Minibinder designs against a putative immunoglobulin domain protein from Trichinella

Target sequence: MWLKENVSVTALSSAEMRGELQLRCDAEGYDEPLYRWYHNGHRLRRSERVTWRGRRLTVHAVTVHDNGVYSCEAENSAGIVRSFEDYVLSLPVR

Starting binder sequence: QVEVISLELERRDPPEARLILRFPAGRGPPRQGAARVRLNPDGEILSIEISRRARLSPEQRAEAERTVREAVRAAWAELRRRAQ

Predicted complex (target, then binder):
């Protein structure tokens, strides 16, 4: 069982106002990690707008209120590692 | 004028603080970025890392490091007072 110390967040799509933000938690470990997601340091909760499956997070219908830093946490039997190279969403503020 | 919008100080071995910073953006939207601070058990800062995804100029990085150092030292001092 192992879990590498370097965990990062990669954008899978370009986010546009009212579009989807799709992120991936890039972690390397065995067994396969479970994932948690954070926005500006706060734990994200599942909802109609915020969903995830495995290492992928989807935020639907994004607005400027979704701007900020997205981080993830990967956990397996070897430990817990929080990402550092996070994704920063910066939609224009009108 | 870098703003600390989140600070989490963890008493792991070694101690670590994680911060989210907001940077004023003169002509664009405000930018945010992550910082990570490692400390020794006595509370001395061993390193300050600011995520490259914050895309800071050298001048902005220096200002951010100063802000981070001050905030972490204050949080550490408060943590010690509560341990009394």
């Amino acid at each position: 069982m192992w879990l590498k110390e370097n965990v990062s967040v990669t954008a899978l799509s370009s986010a546009e106002m009212r579009g989807e933000l799709q992120l991936r938690c890039d972690a390397e470990g065995y067994d396969e990690p479970l994932y948690r997601w954070y926005h500006n340091g706060h734990r994200l909760r599942r909802s109609e707008r915020v969903t995830w499956r495995g290492r992928r997070l989807t935020v639907h219908a994004v607005t400027v209120h979704d701007n900020g830093v997205y981080s993830c946490e990967a956990e397996n039997s070897a430990g817990i590692v929080r990402s550092f190279e996070d994704y920063v969403l910066s939609l224009p503020v009108r | 004028q870098v703003e600390v919008i989140s600070l989490e100080l963890e008493r792991r071995d070694p101690p670590e603080a994680r911060l989210i910073l907001r940077f004023p953006a003169g002509r664009g939207p405000p930018r945010q970025g992550a910082a990570r601070v490692r400390l020794n058990p006595d509370g001395e800062i061993l390193s300050i890392e600011i995520s490259r995804r914050a895309r800071l100029s050298p001048e902005q990085r220096a200002e951010a490091e100063r802000t981070v150092r001050e905030a972490v030292r204050a949080a550490w001092a408060e943590l010690r007072r509560r341990a009394q």

All structures and binding effects described here are computed predictions, and none has been measured.

The first design, E8D+A35G+R36Y, is predicted to bind worse than the starting binder, which serves as the reference. It shortens an acid on the binder's first strand and, on the third, removes a methyl group and replaces a charge with an aromatic ring. Neither binder has a reliable placement on the target, so contacts cannot explain the difference.

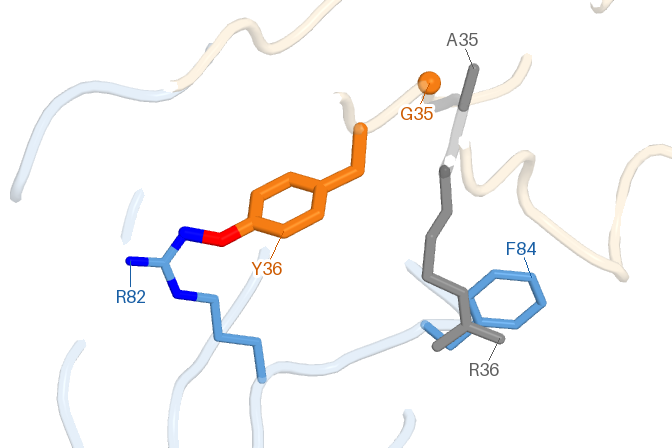
Binder mutations R36Y and A35G with target R82 and F84, showing old side chains in gray, new ones in orange and target residues in blue. Here and below, any dashes link polar atoms that lie close in one sampled model; the text counts only contacts that most of the models share.

Predicted binding is weaker than the reference's for E8Q+R36V+R53F. The design removes an acid from the first strand and replaces arginines on the third strand and in a loop with hydrophobic residues. Its position on the target stays uncertain, leaving no particular interaction to blame.

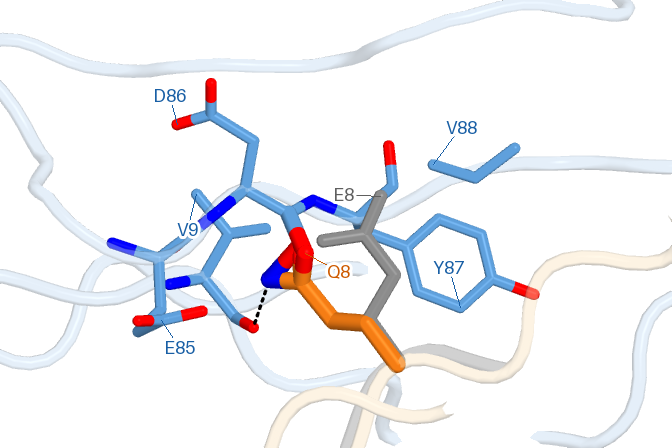
E8Q with target V9 and E85 to V88, the old binder overlaid on the new pose.

I5V+S51E is predicted to bind more weakly than the reference. Valine trims a carbon from the binder's first strand, and glutamate puts a negative charge where a loop had a small hydroxyl group. Again there is no dependable binding mode to interpret.

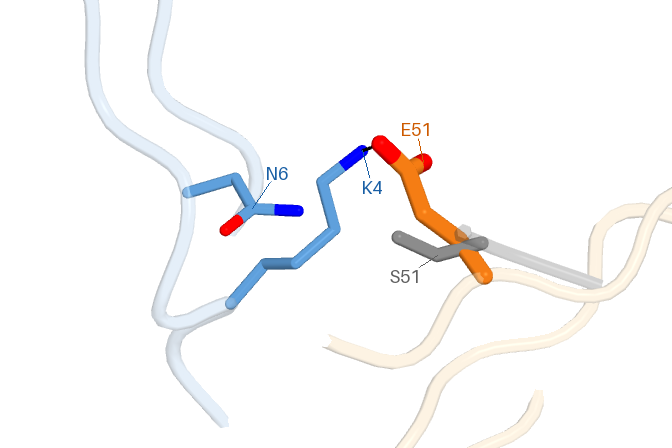
S51E with target K4 and N6, the old binder superimposed on the new pose.

With I20L+R36K, predicted binding falls below that of the reference. Both mutations are conservative: leucine moves the branch point of a side chain on the binder's second strand, and lysine keeps the positive charge on the third. The binder still finds no definite site.

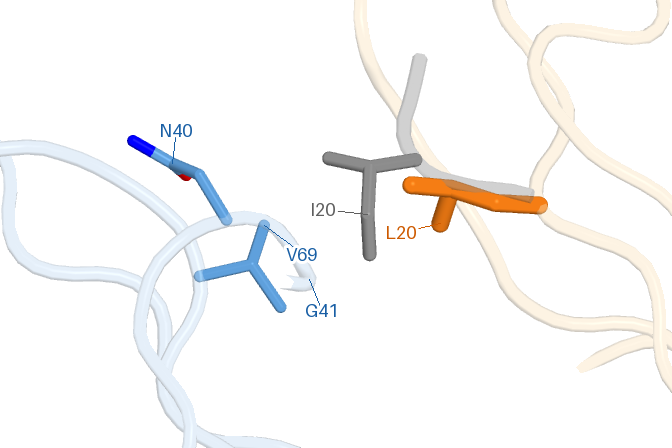
I20L with target N40, G41 and V69.

I20L+R53K is predicted to bind worse than the reference. The same leucine now accompanies a lysine in a binder loop, which keeps arginine's charge but offers fewer hydrogen-bond donors. Although I20L is common to both designs, it is never tried alone, and the uncertain poses give no reason to single it out.

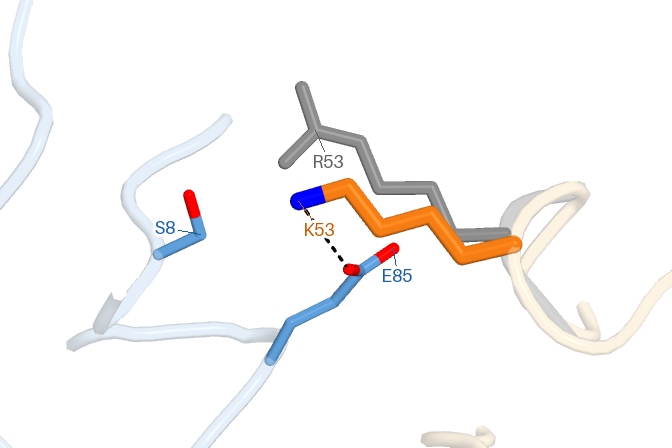
R53K with target S8 and E85, the old binder laid over the new pose.

For I20Y+Q32R+A35I, predicted binding is weaker than for the reference. The design enlarges side chains on the binder's second and third strands and adds a positive charge. These changes produce no trustworthy fit, so the starting binder remains the reference.

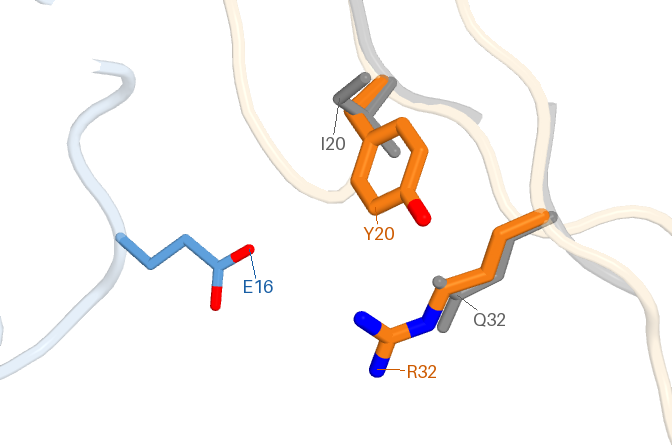
Q32R and I20Y with target E16, the old binder overlaid on the new pose.

E10W+P29N+R36K is predicted to bind better and becomes the reference. Where the starting binder had no settled pose, this design has a defined interface. Binder W10, on the first strand, packs against target R82, and a broad indole ring suits arginine's long, flat-ended side chain. Binder N29, in a loop, hydrogen-bonds to the backbone of target L91 and V93 and rests against P92 and V93; unlike proline, asparagine has hydrogens to donate. Binder K36, on the third strand, lies against target F84, as lysine's hydrocarbon stem allows. R36K also appeared in a design with weaker predicted binding, so it does not guarantee a gain, and the share owed to each mutation is unknown.

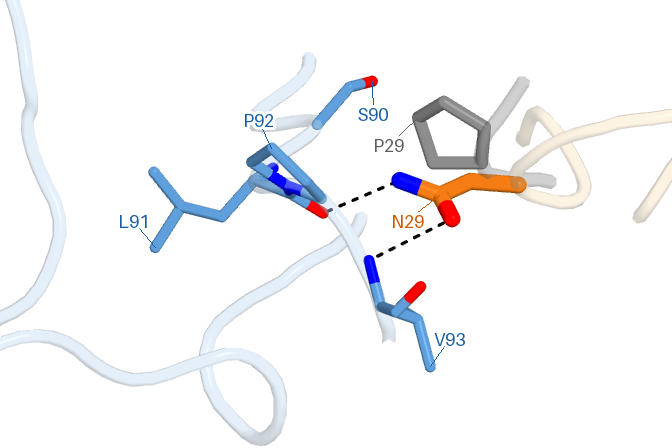
P29N with target S90, L91, P92 and V93.

R18W+G33E is predicted to bind more weakly than this new reference. Binder R18, on the second strand, hydrogen-bonds to the backbone of target R82 and S83 and packs against R82, while binder G33, on the third, only grazes target V69. The mutant has no reliable pose. Tryptophan may be unable to reproduce arginine's hydrogen bonds, or glutamate may put unwelcome bulk and charge beside the valine.

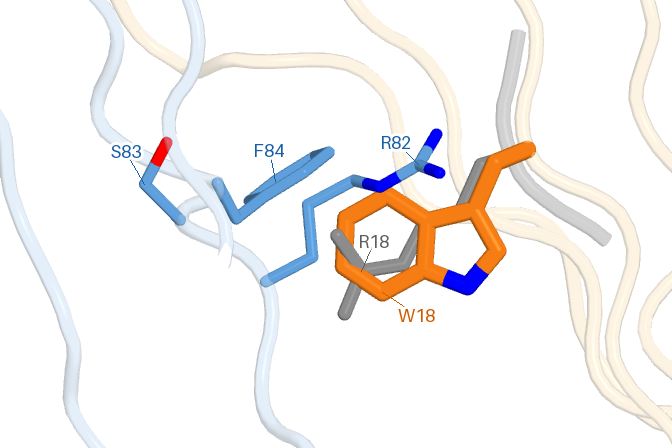
R18W with target R82, S83 and F84.

Predicted binding is much weaker for G33N+S51G, and the defined pose disappears. In the reference, binder loop residue S51 sits against target F84 and hydrogen-bonds to E85. Glycine lacks the hydroxyl group and makes a loop more flexible. Asparagine at binder position 33 again adds a side chain near target V69, where there may be little room. Either change could account for the loss.

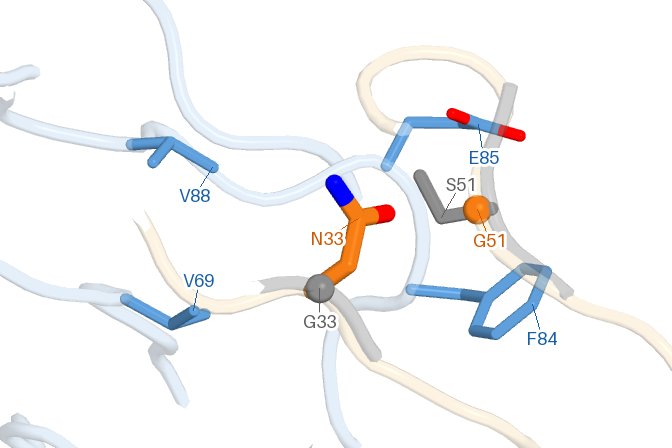
S51G and G33N with target V69, F84, E85 and V88, the mutant overlaid on the earlier design's pose.

N29P+R31P is predicted to bind far worse than the reference. Restoring proline at binder position 29 removes the amide that can hydrogen-bond to the backbone of target L91 and V93. Binder R31 has no lasting contact with the target, but it lies in the third strand, which proline could distort by removing a backbone NH. The pose becomes uncertain, and the result cannot be pinned on N29 alone.

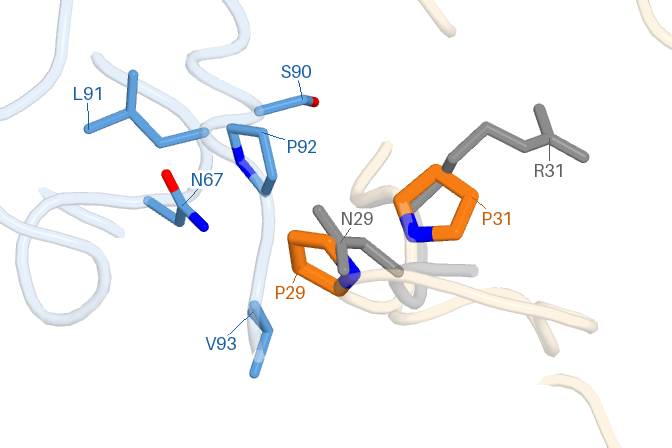
N29P and R31P with target N67 and S90 to V93, the mutant placed on the earlier design's pose.

S6T+A35W has much weaker predicted binding than the reference and no clear docking position. On the binder's first strand S6 brushes target N40 and G41, and on its third A35 brushes target F84. Threonine adds only a methyl group, whereas tryptophan adds a double ring. Crowding at position 35 is plausible, since a light contact need not mean spare room, but the mutations are not separated.

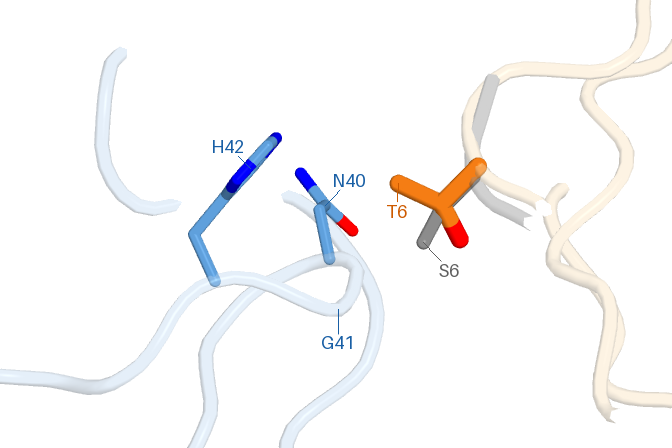
S6T with target N40, G41 and H42, the mutant superimposed on the earlier design's pose.

R12A+I50V is predicted to bind far more weakly than the reference. Binder R12, in a loop, makes only glancing contact with target I80, as does binder I50, on the fourth strand, with target F84. Shortening both leaves no reliable pose. Such slight contacts do not explain so large an effect.

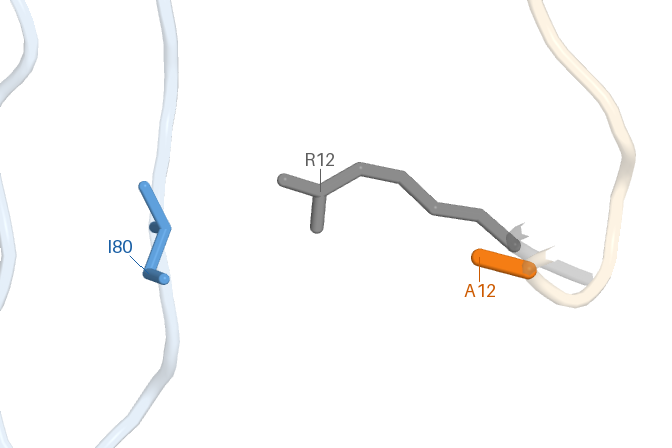
R12A with target I80, the mutant overlaid on the earlier design's pose.

With R18A+Q32N+R52T, predicted binding drops far below the reference's. Alanine cannot make binder R18's hydrogen bonds to the backbone of target R82 and S83. Binder Q32, on the third strand, packs against target G68, and asparagine has less reach. Threonine removes the positive charge of binder loop residue R52, which lightly touches the acidic target E85. The design has no settled pose, and any of these shortened side chains could contribute.

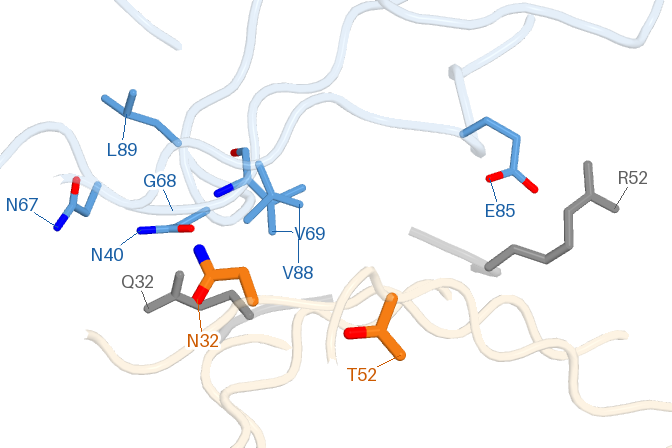
Q32N and R52T with target residues including N67, G68, V69 and E85, the mutant laid over the earlier design's pose.

A35Y+R53K is predicted to bind much worse than the reference, again without a dependable pose. Binder R53 reaches from its loop to hydrogen-bond with the backbone of target V9, E85 and D86, and packs against the two acids. Lysine's single amino group is probably less able to span these partners than arginine's branched tip. Tyrosine also places a large ring at binder position 35, near target F84, so crowding is another possibility.

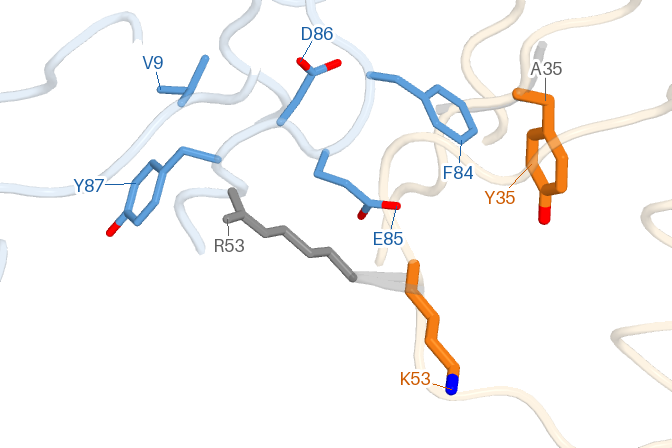
R53K and A35Y with target V9 and F84 to Y87, the mutant overlaid on the earlier design's pose.

Q32Y+I50F is predicted to bind far more tightly and becomes the reference, with W10, N29 and K36 carried forward. Where binder Q32 packed only against target G68, Y32 covers N67, G68 and V88. Glycine leaves the backbone exposed, a good surface for a flat ring, and valine offers a hydrophobic neighbor. Binder F50 merely skims target F84, as isoleucine did, so the contacts point toward tyrosine, although phenylalanine could help within the binder.

Other contacts shift in this design. Binder N29 exchanges its hydrogen bonds to target L91 and V93 for one to the backbone of S90. Binder P30 gains a backbone hydrogen bond to target S90 and packs against V93, while binder R18 stops packing against target R82.

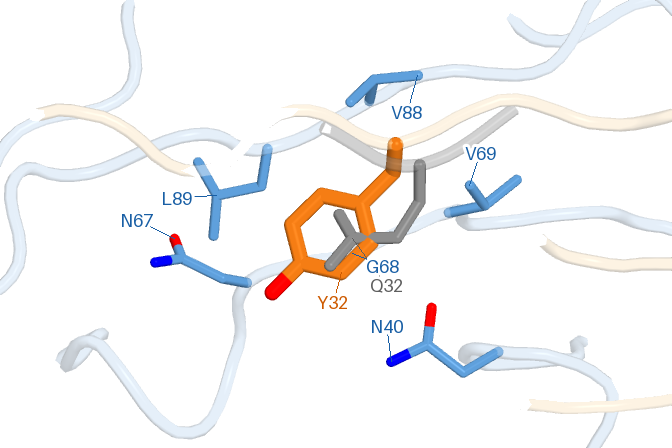
Q32Y with target N40, N67, G68, V69, V88 and L89.

Predicted binding is stronger for S6H+A54L, which becomes the reference and keeps all the mutations accepted so far. Binder H6 packs against target N40 and G41, which serine only brushed, and its flat, polar ring plausibly suits this small polar loop. Binder loop position 54 has no persistent target contact as either alanine or leucine. However, nearby binder S51 regains its hydrogen bond to target E85, so an indirect contribution from leucine is possible.

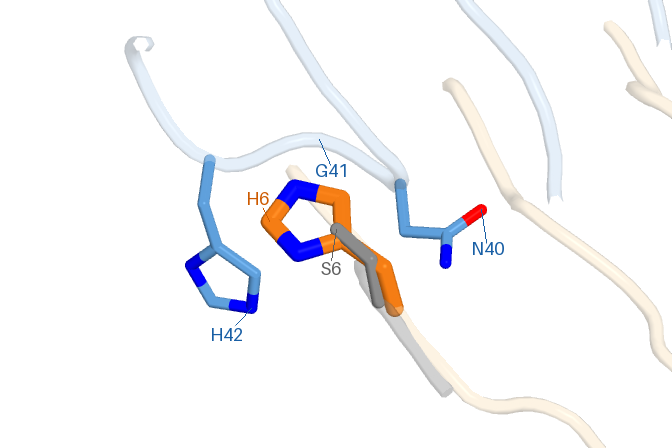
S6H with target N40, G41 and H42.

H6Q+R12K+R53I is predicted to bind much more weakly than the reference, though it keeps a defined pose. Binder Q6 still packs against target N40 and G41, and K12 gives up only a faint contact with target I80. The largest change is at binder position 53, where isoleucine packs against target V88 but loses arginine's hydrogen bonds to the backbone of V9 and D86 and its packing on D86. Binder R18 also stops packing against target F84, and binder S51 loses its bond to target E85. The new hydrophobic contact seems a poor substitute for this polar network, although R53I is not tested alone.

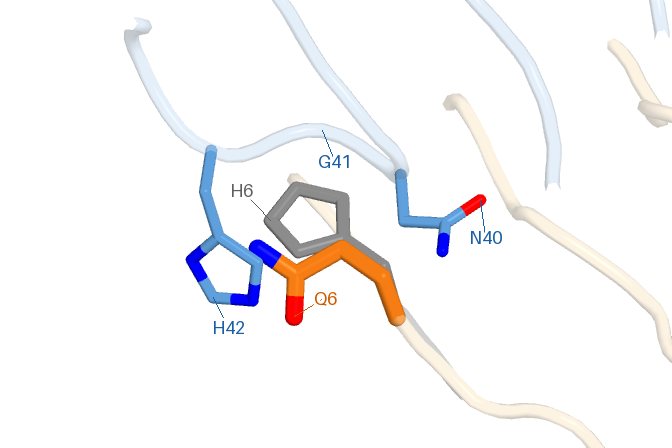
H6Q with target N40, G41 and H42.

For E8Q+Y32R, predicted binding is far weaker than the reference's, and the pose is no longer reliable. Binder E8 forms a salt bridge with target R82, which neutral glutamine cannot maintain. Arginine replaces the binder ring lying over target N67, G68 and V88 with a flexible, charged chain. Both losses are plausible causes.

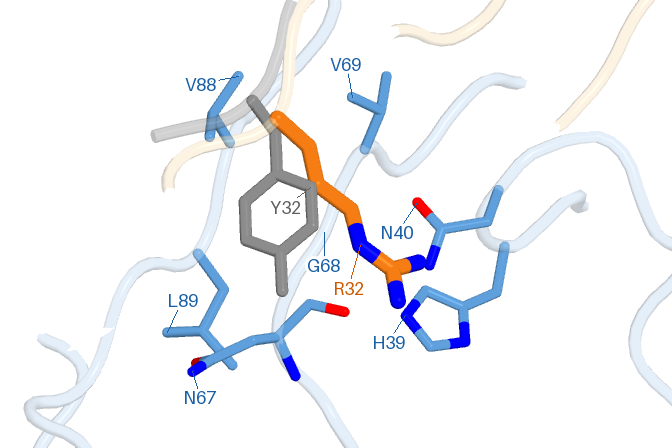
Y32R with target residues including N67, G68, V69 and V88, the mutant superimposed on the earlier design's pose.

The best design overall is S6H+E10W+P29N+Q32Y+R36K+I50F+A54L relative to the start. It is predicted to bind far better than the starting binder and has a well-defined modelled interface.

Final binder sequence: QVEVIHLELWRRDPPEARLILRFPAGRGNPRYGAAKVRLNPDGEILSIEFSRRLRLSPEQRAEAERTVREAVRAAWAELRRRAQ

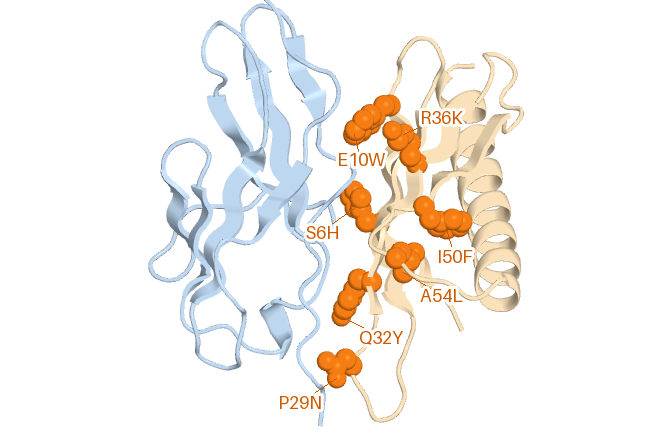
The final complex, with the target in pale blue, the binder in pale orange and side chains that differ from the start as orange spheres.

The predictions favor a binder that combines flat rings with well-placed polar groups, though every design changes several residues and no preference is isolated. The favored rings are tyrosine at binder position 32 over target N67, G68 and V88, tryptophan at 10 against target R82, and histidine at 6 against target N40 and G41. Hydrophobic binder I5 and I20 also pack against target N40, with I20 reaching V69. Target F84 is a shared packing surface for binder R18, A34, K36, E49 and S51, although E49 lies close to the like charge of target E85.

Among polar contacts, the predictions favor an acid at binder position 8 for target R82, and arginines at 18 and 53 for the backbone of target S83 and of V9 and D86, respectively. Target E85 takes a hydrogen bond from the small, polar binder S51 and both a salt bridge and a backbone hydrogen bond from binder R52. Binder N29 and P30 hydrogen-bond to target S90 and pack against P92 and V93, respectively.

The changes to avoid, on this evidence, are replacing binder R18 or R53, removing the acid at 8 or the hydroxyl at 51, putting a shorter or charged side chain at 32, enlarging G33 or A35, and introducing prolines at 29 and 31. Each appears only in designs predicted to bind worse than their reference.